The target is a putative tol-pal system-associated acyl-CoA thioesterase from Campylobacter.

Target sequence: MKIRIYYEDTDAGGIVYHANYIKYCERARSEMFFGSNVKPFSKDGHFVVSEIRAKFKKPAVLGDLLEVKTSVTNLKKASALINQKIYKIANLSGECQPELVFEADVEVAFVSNMKPAKMSEEIVDFLSSYCS

Starting antibody Fv, with VH and VL each numbered sequentially: VH: QITLKESGPTLVKPTQTLTLTCTFSGFSFELDFAIISWIRQPPGKALEWLASILWFDYKVNNPSLKSRLTVTKDTSKNQVVLTMTNMDPVDTATYYCARINLADPKKGGFDIWGQGTLVTVSS VL: DIQMTQSPSSLSTSVGDRVTITCRASQDIIGYLAWYQQKPGKAPKLLIYAASSLQSGVASRFSGSGSGTDFTFTISSLQPEDVATYFCQQLMSLRYTFGQGTKLEIK

Predicted starting complex, target first:
């Protein structure tokens, strides 16, 4: 998933506001499902985020083009560990060599009635296709 | 109470290396998403930005000073250190450290400054 | 680099007068601009951020306006304690640059 940085994405220091990277990661996880016929929820439950470990690598600025790369690094029956890397792939002068600007490890849990619930086979098979 | 304080020599000879320490208190470099910068002001002249260090250890140096500048942090001591090589009489200035807090995306600017330290470069 | 040019370089006026200082950027900086007050022998003090937002604890007689390349700083009614040098600074780039300053004096 690609994201152009607009001035509304930046803070008063002129760089992308740190919390926005987490939003971009969430959008990328959602877009995996939206680009398929698999829904990220079922009658048996939905996903919640239980932990995020974030690493800031380089600032991004107005006009940068970012790309989110998502992979599943561990898949269990009721949870998944997801690695997300955000690269800068262009700026206002054009394409550039990809540079890592942000990385997160995201733990998600599938829950029903606030308790762990088993993912459907459809969801498991879908997430397995992103396993690295 | 949020404070910054510069410390280091006030007199250096030409060609020597200047090392200045900025000691900060009353905020978290990482939790406030801070930028700490070194800024100098020659007597009667404009402010000149020298270098910055961001909360995740990303560093930016003023390229007009060619690789004379090194900025580092020691979070365990609440310190940011500037090293400036090959000092010259034109480098005589008051040296400030200052902070930007980016925890609130709508606020900006250098909201906290040290008192500054005058560094005189003479033979 | 983005050059910041202030006008005037100095100003002498009376208590109660309206003071206007301008700052021009060499390229579009949108609204990434701050204004500072510096008294002799003291560190700068932030007055205005994001071109027009008043820093907490700063008197309401101070204001800022503008966007793009042209910015204005105003003191609506000059007070004796406002004698200082005022300067702008852009934050569009991590390579921060400052205006040369405007020295404000009272007649």
């Amino acid at each position: 998933m690609k994201i152009r940085i607009y001035y509304e994405d930046t803070d008063a220091g002129g760089i992308v506001y740190h919390a926005n990277y987490i939003k971009y990661c969430e959008r990328a996880r959602s877009e995996m499902f939206f680009g398929s016929n698999v829904k990220p929820f079922s009658k048996d439950g939905h996903f919640v985020v239980s932990e995020i470990r974030a690493k800031f690598k380089k600032p991004a600025v107005l006009g940068d083009l970012l790309e989110v790369k998502t992979s599943v690094t561990n898949l269990k029956k009721a949870s998944a560990l997801i690695n997300q890397k955000i690269y800068k792939i262009a700026n206002l002068s054009g394409e550039c060599q990809p540079e890592l600007v942000f990385e997160a490890d995201v733990e998600v849990a599938f829950v029903s009635n606030m308790k762990p619930a088993k993912m459907s086979e459809e969801i498991v098979d879908f997430l397995s296709s992103y396993c690295s | 109470q949020i404070t910054l304080k510069e410390s280091g020599p006030t007199l250096v000879k030409p060609t020597q290396t200047l090392t200045l320490t900025c000691t900060f208190s009353g905020f978290s470099f990482e939790l406030d998403f801070a930028i700490i910068s070194w800024i100098r002001q020659p007597p009667g002249k404009a402010l000149e930005w020298l270098a910055s260090i961001l909360w995740f250890d990303y560093k930016v140096n003023n390229p007009s000073l060619k690789s004379r500048l090194t900025v580092t942090k020691d979070t365990s001591k609440n310190q940011v250190v500037l090293t400036m090589t090959n000092m010259d009489p034109v480098d005589t200035a008051t040296y400030y450290c200052a902070r930007i807090n980016l925890a609130d995306p709508k606020k900006g600017g250098f909201d906290i400054w040290g008192q500054g330290t005058l560094v005189t470069v003479s033979s | 680099d983005i050059q910041m040019t202030q006008s005037p370089s100095s100003l002498s006026t009376s208590v109660g007068d309206r003071v206007t200082i301008t700052c021009r950027a060499s390229q579009d900086i949108i609204g990434y601009l701050a204004w500072y007050q510096q008294k002799p022998g003291k560190a700068p003090k932030l007055l205005i951020y994001a071109a027009s937002s008043l820093q907490s604890g700063v008197a309401s007689r101070f204001s800022g306006s503008g966007s793009g390349t042209d910015f204005t700083f105003t003191i609506s009614s000059l007070q004796p304690e406002d004698v200082a040098t005022y300067f702008c600074q852009q934050l569009m780039s991590l390579r921060y640059t400052f205006g040369q300053g405007t020295k404000l004096e009272i007649k």

Every structure and binding outcome described here comes from computational prediction, not from measurement.

Q: VH Leu102, in CDR-H3, rests against target Asp11 and Ile15. What does VH Leu102→Ile do?

A: Predicted binding is far weaker, and the starting design remains the current lead. The mutant cannot be placed reliably on the target, so its contacts are unknown. Isoleucine is the same size as leucine but branches closer to the backbone, which suggests that shape matters here.

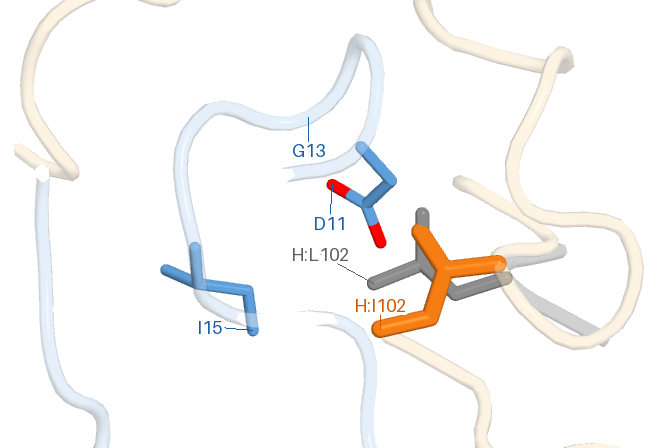
VH Leu102→Ile, with the old side chain in gray, the new one in orange, and target Asp11, Gly13 and Ile15 in blue. The close-ups each come from a single predicted structure, whose polar contacts are dashed; a bond that most other predictions lack is treated as absent in the text.

Q: In CDR-H2, VH Tyr58 lies against target Lys58 and Pro59. How does VH Tyr58→Trp fare?

A: Predicted binding is about the same, and the mutation is not kept. Tryptophan meets the same target residues. Either ring can probably cover the proline and the hydrocarbon part of the lysine.

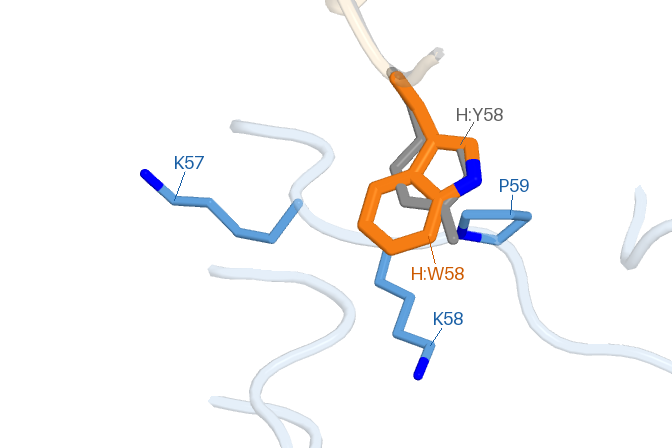
VH Tyr58→Trp beside target Lys57, Lys58 and Pro59.

Q: VH Phe56, also in CDR-H2, contacts target Phe56, Lys57, Lys58 and Pro59. What follows from VH Phe56→Asn?

A: The mutant has much weaker predicted binding and is set aside. Its position on the target is too uncertain to assign contacts. A small polar amide is presumably a poor substitute for a broad hydrophobic ring along this stretch.

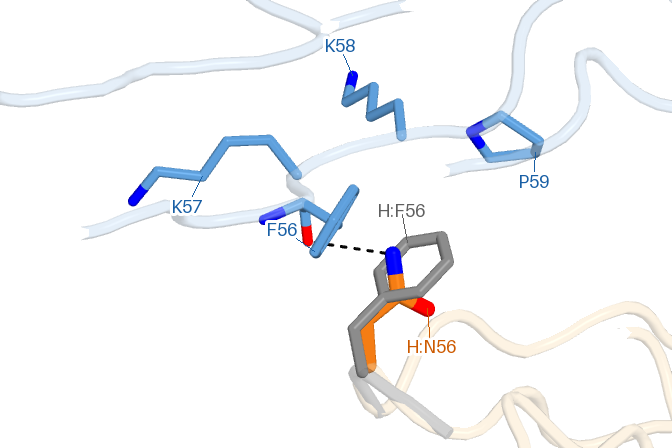
VH Phe56→Asn with target Phe56, Lys57, Lys58 and Pro59.

Q: VH Asp104, in CDR-H3, has no consistent contact with the target. What happens with VH Asp104→Thr?

A: Predicted binding is stronger, and this mutant becomes the current lead. The threonine only grazes target Tyr17, but other contacts shift. VH Leu54 now meets target Pro59, while VH Lys106 lies against target Glu8 and hydrogen-bonds to the backbone of target Tyr7. The backbone hydrogen bond between VH Pro105 and target Ala12 is lost. The benefit may be indirect, coming from a resettled loop or from less negative charge facing an acidic part of the target.

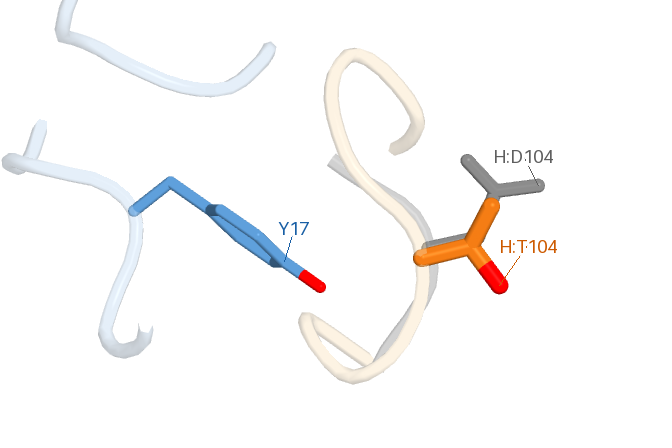
VH Asp104→Thr near target Tyr17.

Q: In CDR-L3, VL Leu94 sits against target Ile15 and Pro59. What is the effect of VL Leu94→Glu?

A: There is little change in predicted binding, so leucine stays. The glutamate gives up that packing but forms a backbone-to-backbone hydrogen bond with target Gly13. Hydrogen bonds also appear from the VH Lys106 backbone to target Asp11 and from VL Tyr32 to the target Thr10 backbone, while VH Leu54, Trp55 and Lys106 lose packing contacts. The gains and losses may roughly cancel.

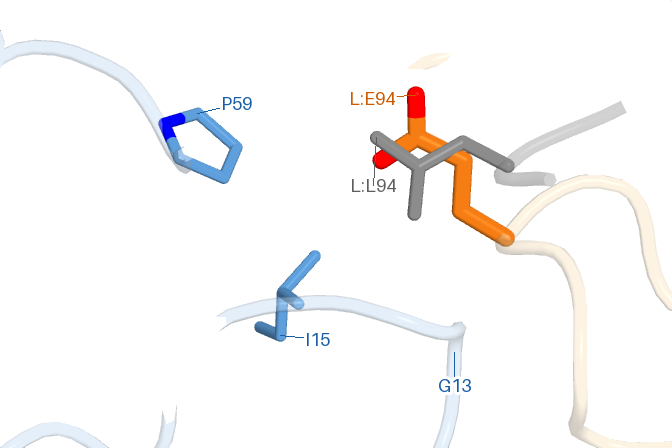
VL Leu94→Glu with target Gly13, Ile15 and Pro59.

Q: VL Gly31, in CDR-L1, just brushes target Tyr7. How does VL Gly31→Lys compare with the current lead?

A: It gives stronger predicted binding and is carried forward alongside VH Thr104. The lysine also only brushes target Tyr7, so its own contacts do not explain the result. Elsewhere, VH Ile100 settles against target Ala12, and VL Leu91 trades packing against target Gly13 for backbone hydrogen bonds with target Gly13 and Gly14. VH Leu54 leaves target Pro59, and VH Trp55 leaves target Ile15. A closer fit to the target's glycine-containing loop is one possible reason.

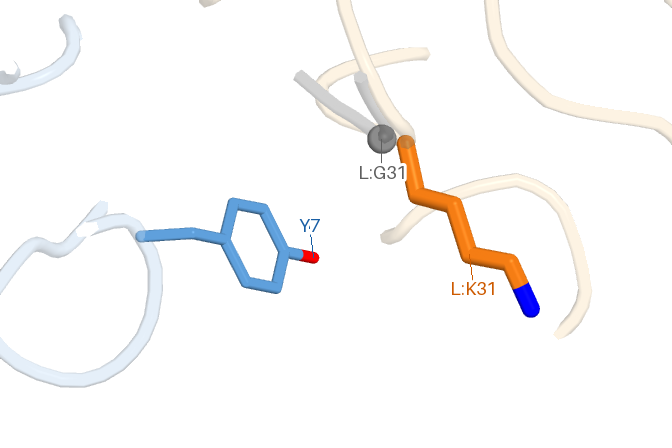
VL Gly31→Lys near target Tyr7.

Q: VH Lys107, in CDR-H3, hydrogen-bonds to the backbone of target Tyr7 and Thr10 and lies against target Tyr7 and Asp11, with its own backbone bonding to that aspartate. What does VH Lys107→Tyr do?

A: Predicted binding is weaker, and lysine is retained. Tyrosine packs against and hydrogen-bonds with target Thr10 and Asp11 but no longer engages target Tyr7. A flexible chain with a positive tip probably suits these backbone carbonyls and the nearby acid better than a rigid, neutral ring.

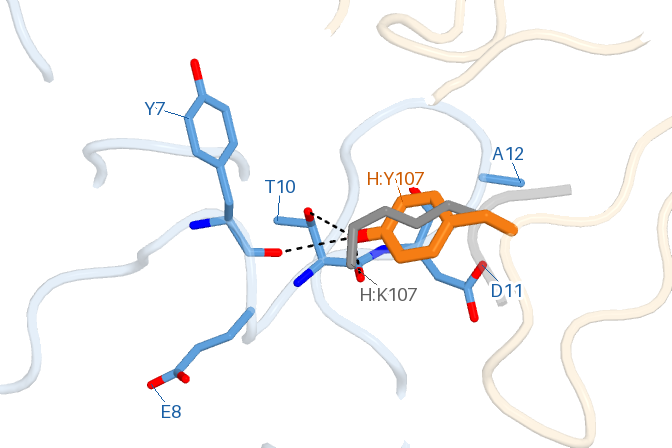
VH Lys107→Tyr among target Tyr7, Glu8, Thr10, Asp11 and Ala12.

Q: In CDR-L1, VL Ile30 leans on target Tyr7. What comes of VL Ile30→Phe?

A: Predicted binding is essentially unchanged, and the current lead stands. The ring keeps target Tyr7 and reaches target Leu62, which VL Met92 now touches too. This extra hydrophobic contact seems to add little to what isoleucine already provides.

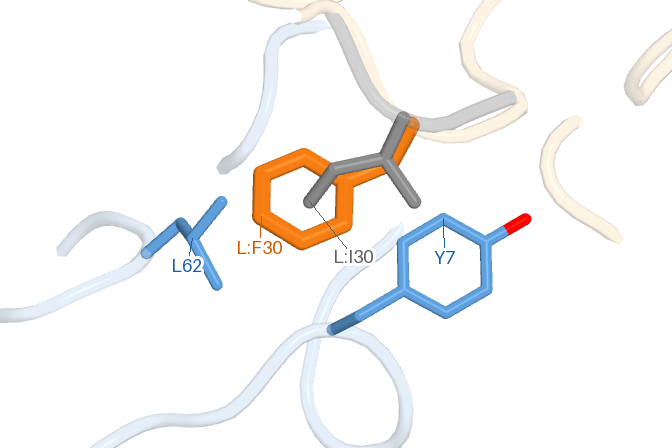
VL Ile30→Phe beside target Tyr7 and Leu62.

Q: VH Lys107 links target Tyr7, Thr10 and Asp11. How does VH Lys107→Leu turn out?

A: Predicted binding is probably weaker, and the mutation is not adopted. Leucine keeps the packing and backbone hydrogen bond with target Asp11 but loses target Tyr7 and Thr10. VL Tyr32 gains a hydrogen bond to the target Tyr7 backbone, while the VH Leu102 backbone loses its bond to target His18. As with tyrosine, the missing amino group is a plausible cause.

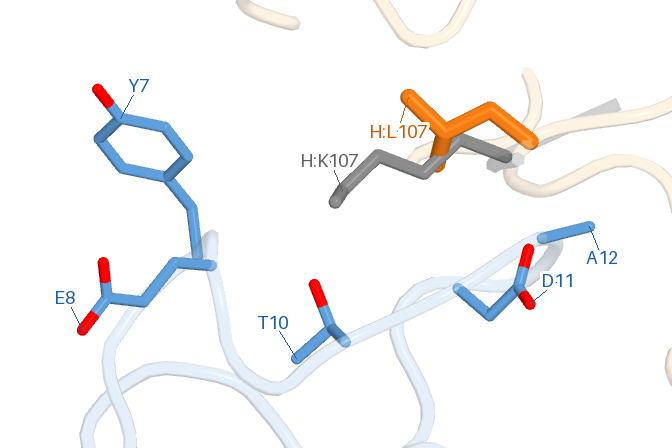
VH Lys107→Leu among target Tyr7, Glu8, Thr10, Asp11 and Ala12.

Q: In the current lead, VH Thr104 makes only glancing contact with target Asp11 and Tyr17. What about VH Thr104→Gly?

A: The two are about level in predicted binding, and threonine stays. Glycine has no lasting target contact, though VL Lys31 now packs against target Tyr7. Since the threonine side chain appears dispensable, the earlier gain here may owe more to removing aspartate than to adding threonine.

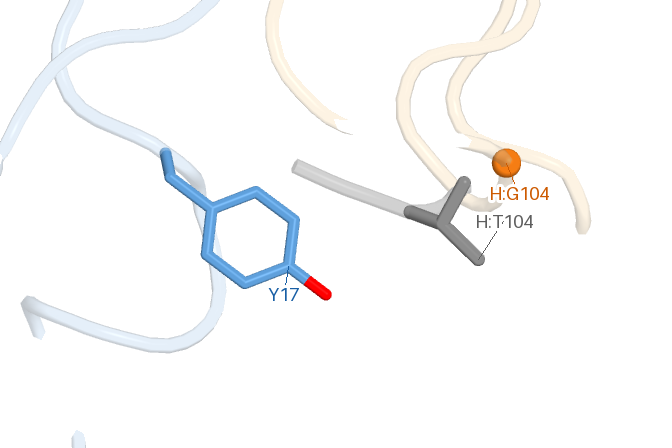
VH Thr104→Gly near target Tyr17.

Q: VH Gly108, in CDR-H3, lightly touches target Asp11 and Ala12. What is the result of VH Gly108→Ala?

A: This mutant shows weaker predicted binding and is dropped. Alanine packs against target Ala12, but the backbone hydrogen bond that VL Leu94 makes with target Gly13 in the current lead disappears. Even a methyl group may be enough to nudge this target loop away from CDR-L3.

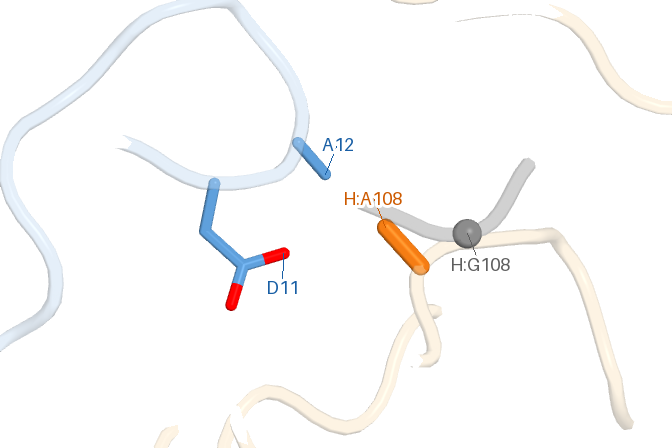
VH Gly108→Ala beside target Asp11 and Ala12.

Q: The ring of VH Tyr58 covers target Lys58 and Pro59. What happens with VH Tyr58→Asp?

A: Predicted binding becomes far weaker, so tyrosine is kept. Aspartate scarcely reaches either target residue, despite the lysine's opposite charge. Together with the tolerated tryptophan, this suggests that the position needs a broad ring more than a complementary charge.

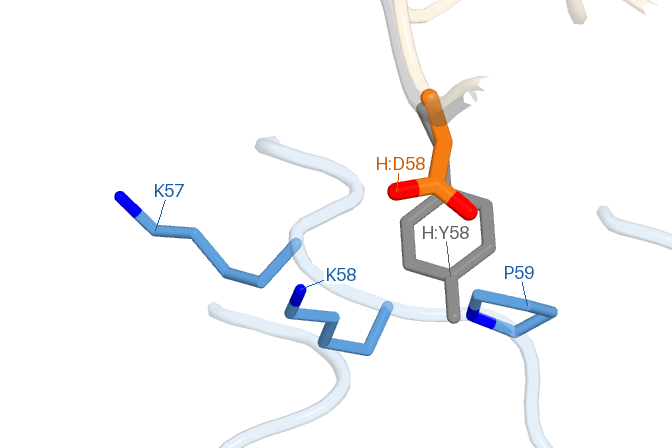
VH Tyr58→Asp beside target Lys57, Lys58 and Pro59.

Q: VH Phe56 spans the target from Phe56 to Pro59. How does VH Phe56→Gln fare?

A: Much weaker predicted binding rules it out. Glutamine still meets target Phe56 and Lys57 but loses target Lys58 and Pro59. Both amides tried here do badly, which points to a need for a large hydrophobic surface.

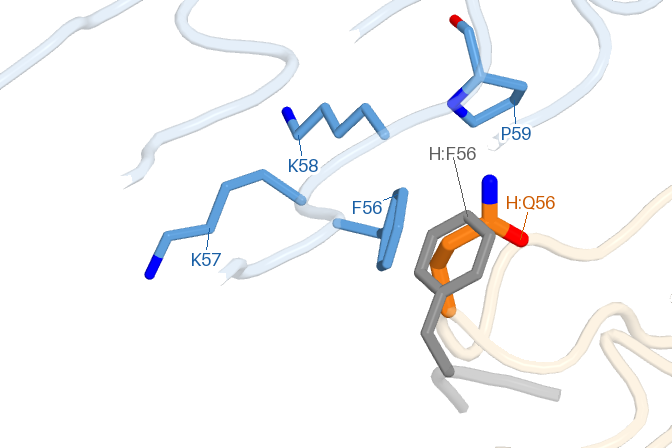
VH Phe56→Gln with target Phe56, Lys57, Lys58 and Pro59.

Q: In CDR-H3, VH Pro105 rests on target Tyr17. What does VH Pro105→Ile do?

A: Predicted binding is weaker, and proline stays. Isoleucine leaves target Tyr17 and only skims target Asp11. Some contacts appear around target Asp11, Ala12 and Gly14, but the backbones of VH Leu102 and Ala103 lose their hydrogen bonds to target His18 and Tyr17, respectively. Proline's rigidity probably holds the loop in the shape those bonds require.

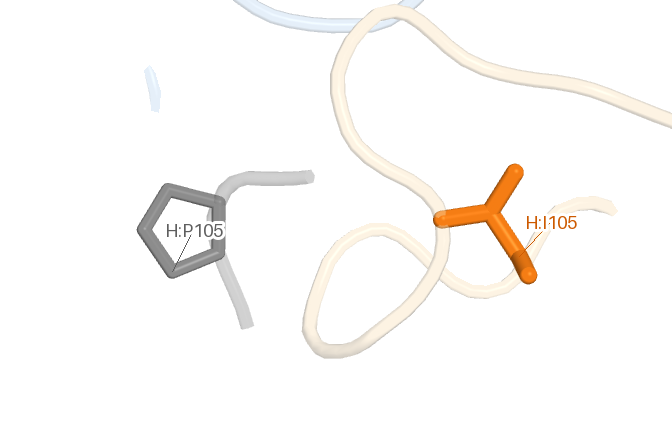
VH Pro105→Ile, with the old binder superimposed on the new pose and no target residue near enough to be drawn.

Q: VL Ser93, in CDR-L3, makes faint contact with target Gly13 and Gly14. What follows from VL Ser93→Leu?

A: The result is weaker predicted binding, and serine is retained. Leucine reaches target Val61, and VH Leu54, VH Trp55 and VL Ile30 gain hydrophobic contacts. However, VL Leu91 loses its backbone hydrogen bonds with target Gly13 and Gly14, as does VL Leu94 with target Gly13. The added packing apparently cannot make up for that backbone pairing.

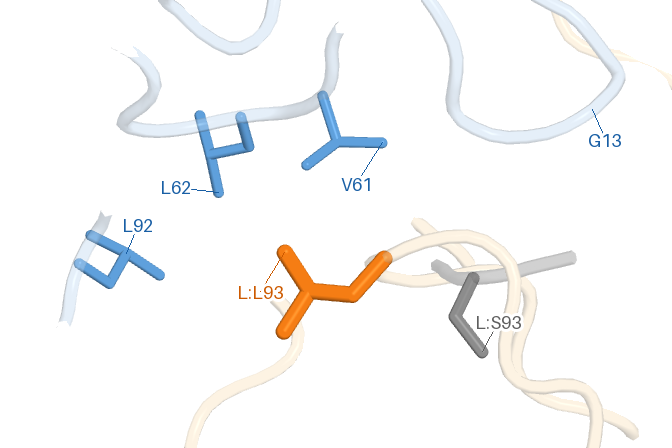
VL Ser93→Leu with target Gly13, Val61, Leu62 and Leu92.

The best design overall carries VH Asp104→Thr + VL Gly31→Lys. Its predicted binding is far stronger than that of the starting design, and its interface is modelled with moderate confidence.

Final sequences: VH: QITLKESGPTLVKPTQTLTLTCTFSGFSFELDFAIISWIRQPPGKALEWLASILWFDYKVNNPSLKSRLTVTKDTSKNQVVLTMTNMDPVDTATYYCARINLATPKKGGFDIWGQGTLVTVSS VL: DIQMTQSPSSLSTSVGDRVTITCRASQDIIKYLAWYQQKPGKAPKLLIYAASSLQSGVASRFSGSGSGTDFTFTISSLQPEDVATYFCQQLMSLRYTFGQGTKLEIK

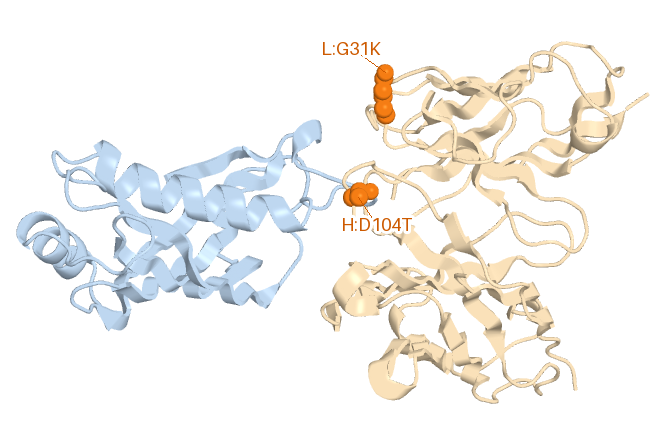
The whole final complex, with the target in pale blue, the binder in pale orange, and the side chains from VH Asp104→Thr + VL Gly31→Lys as orange spheres.

Against this target, the predictions favor aromatic side chains over target His18 and the stretch from target Phe56 to Pro59, supplied by VH Phe33, Trp55, Phe56 and Tyr58. Tryptophan can replace VH Tyr58, but aspartate there, or an amide in place of VH Phe56, is strongly disfavored. In CDR-H3, they favor VH Leu102 against target Asp11 and Ile15, a rigid VH Pro105 beside target Tyr17, and VH Lys107 reaching the backbone of target Tyr7 and Thr10. VL Ile30 and Tyr32 complete the packing around target Tyr7.

At the edge of the interface, the predictions prefer neutral threonine or glycine to aspartate at VH position 104, and lysine to glycine at VL position 31. They also favor keeping VH Gly108 and VL Ser93 small, and avoiding added bulk that costs VL Leu91 or Leu94 its backbone hydrogen bonding to the target loop at Gly13 and Gly14.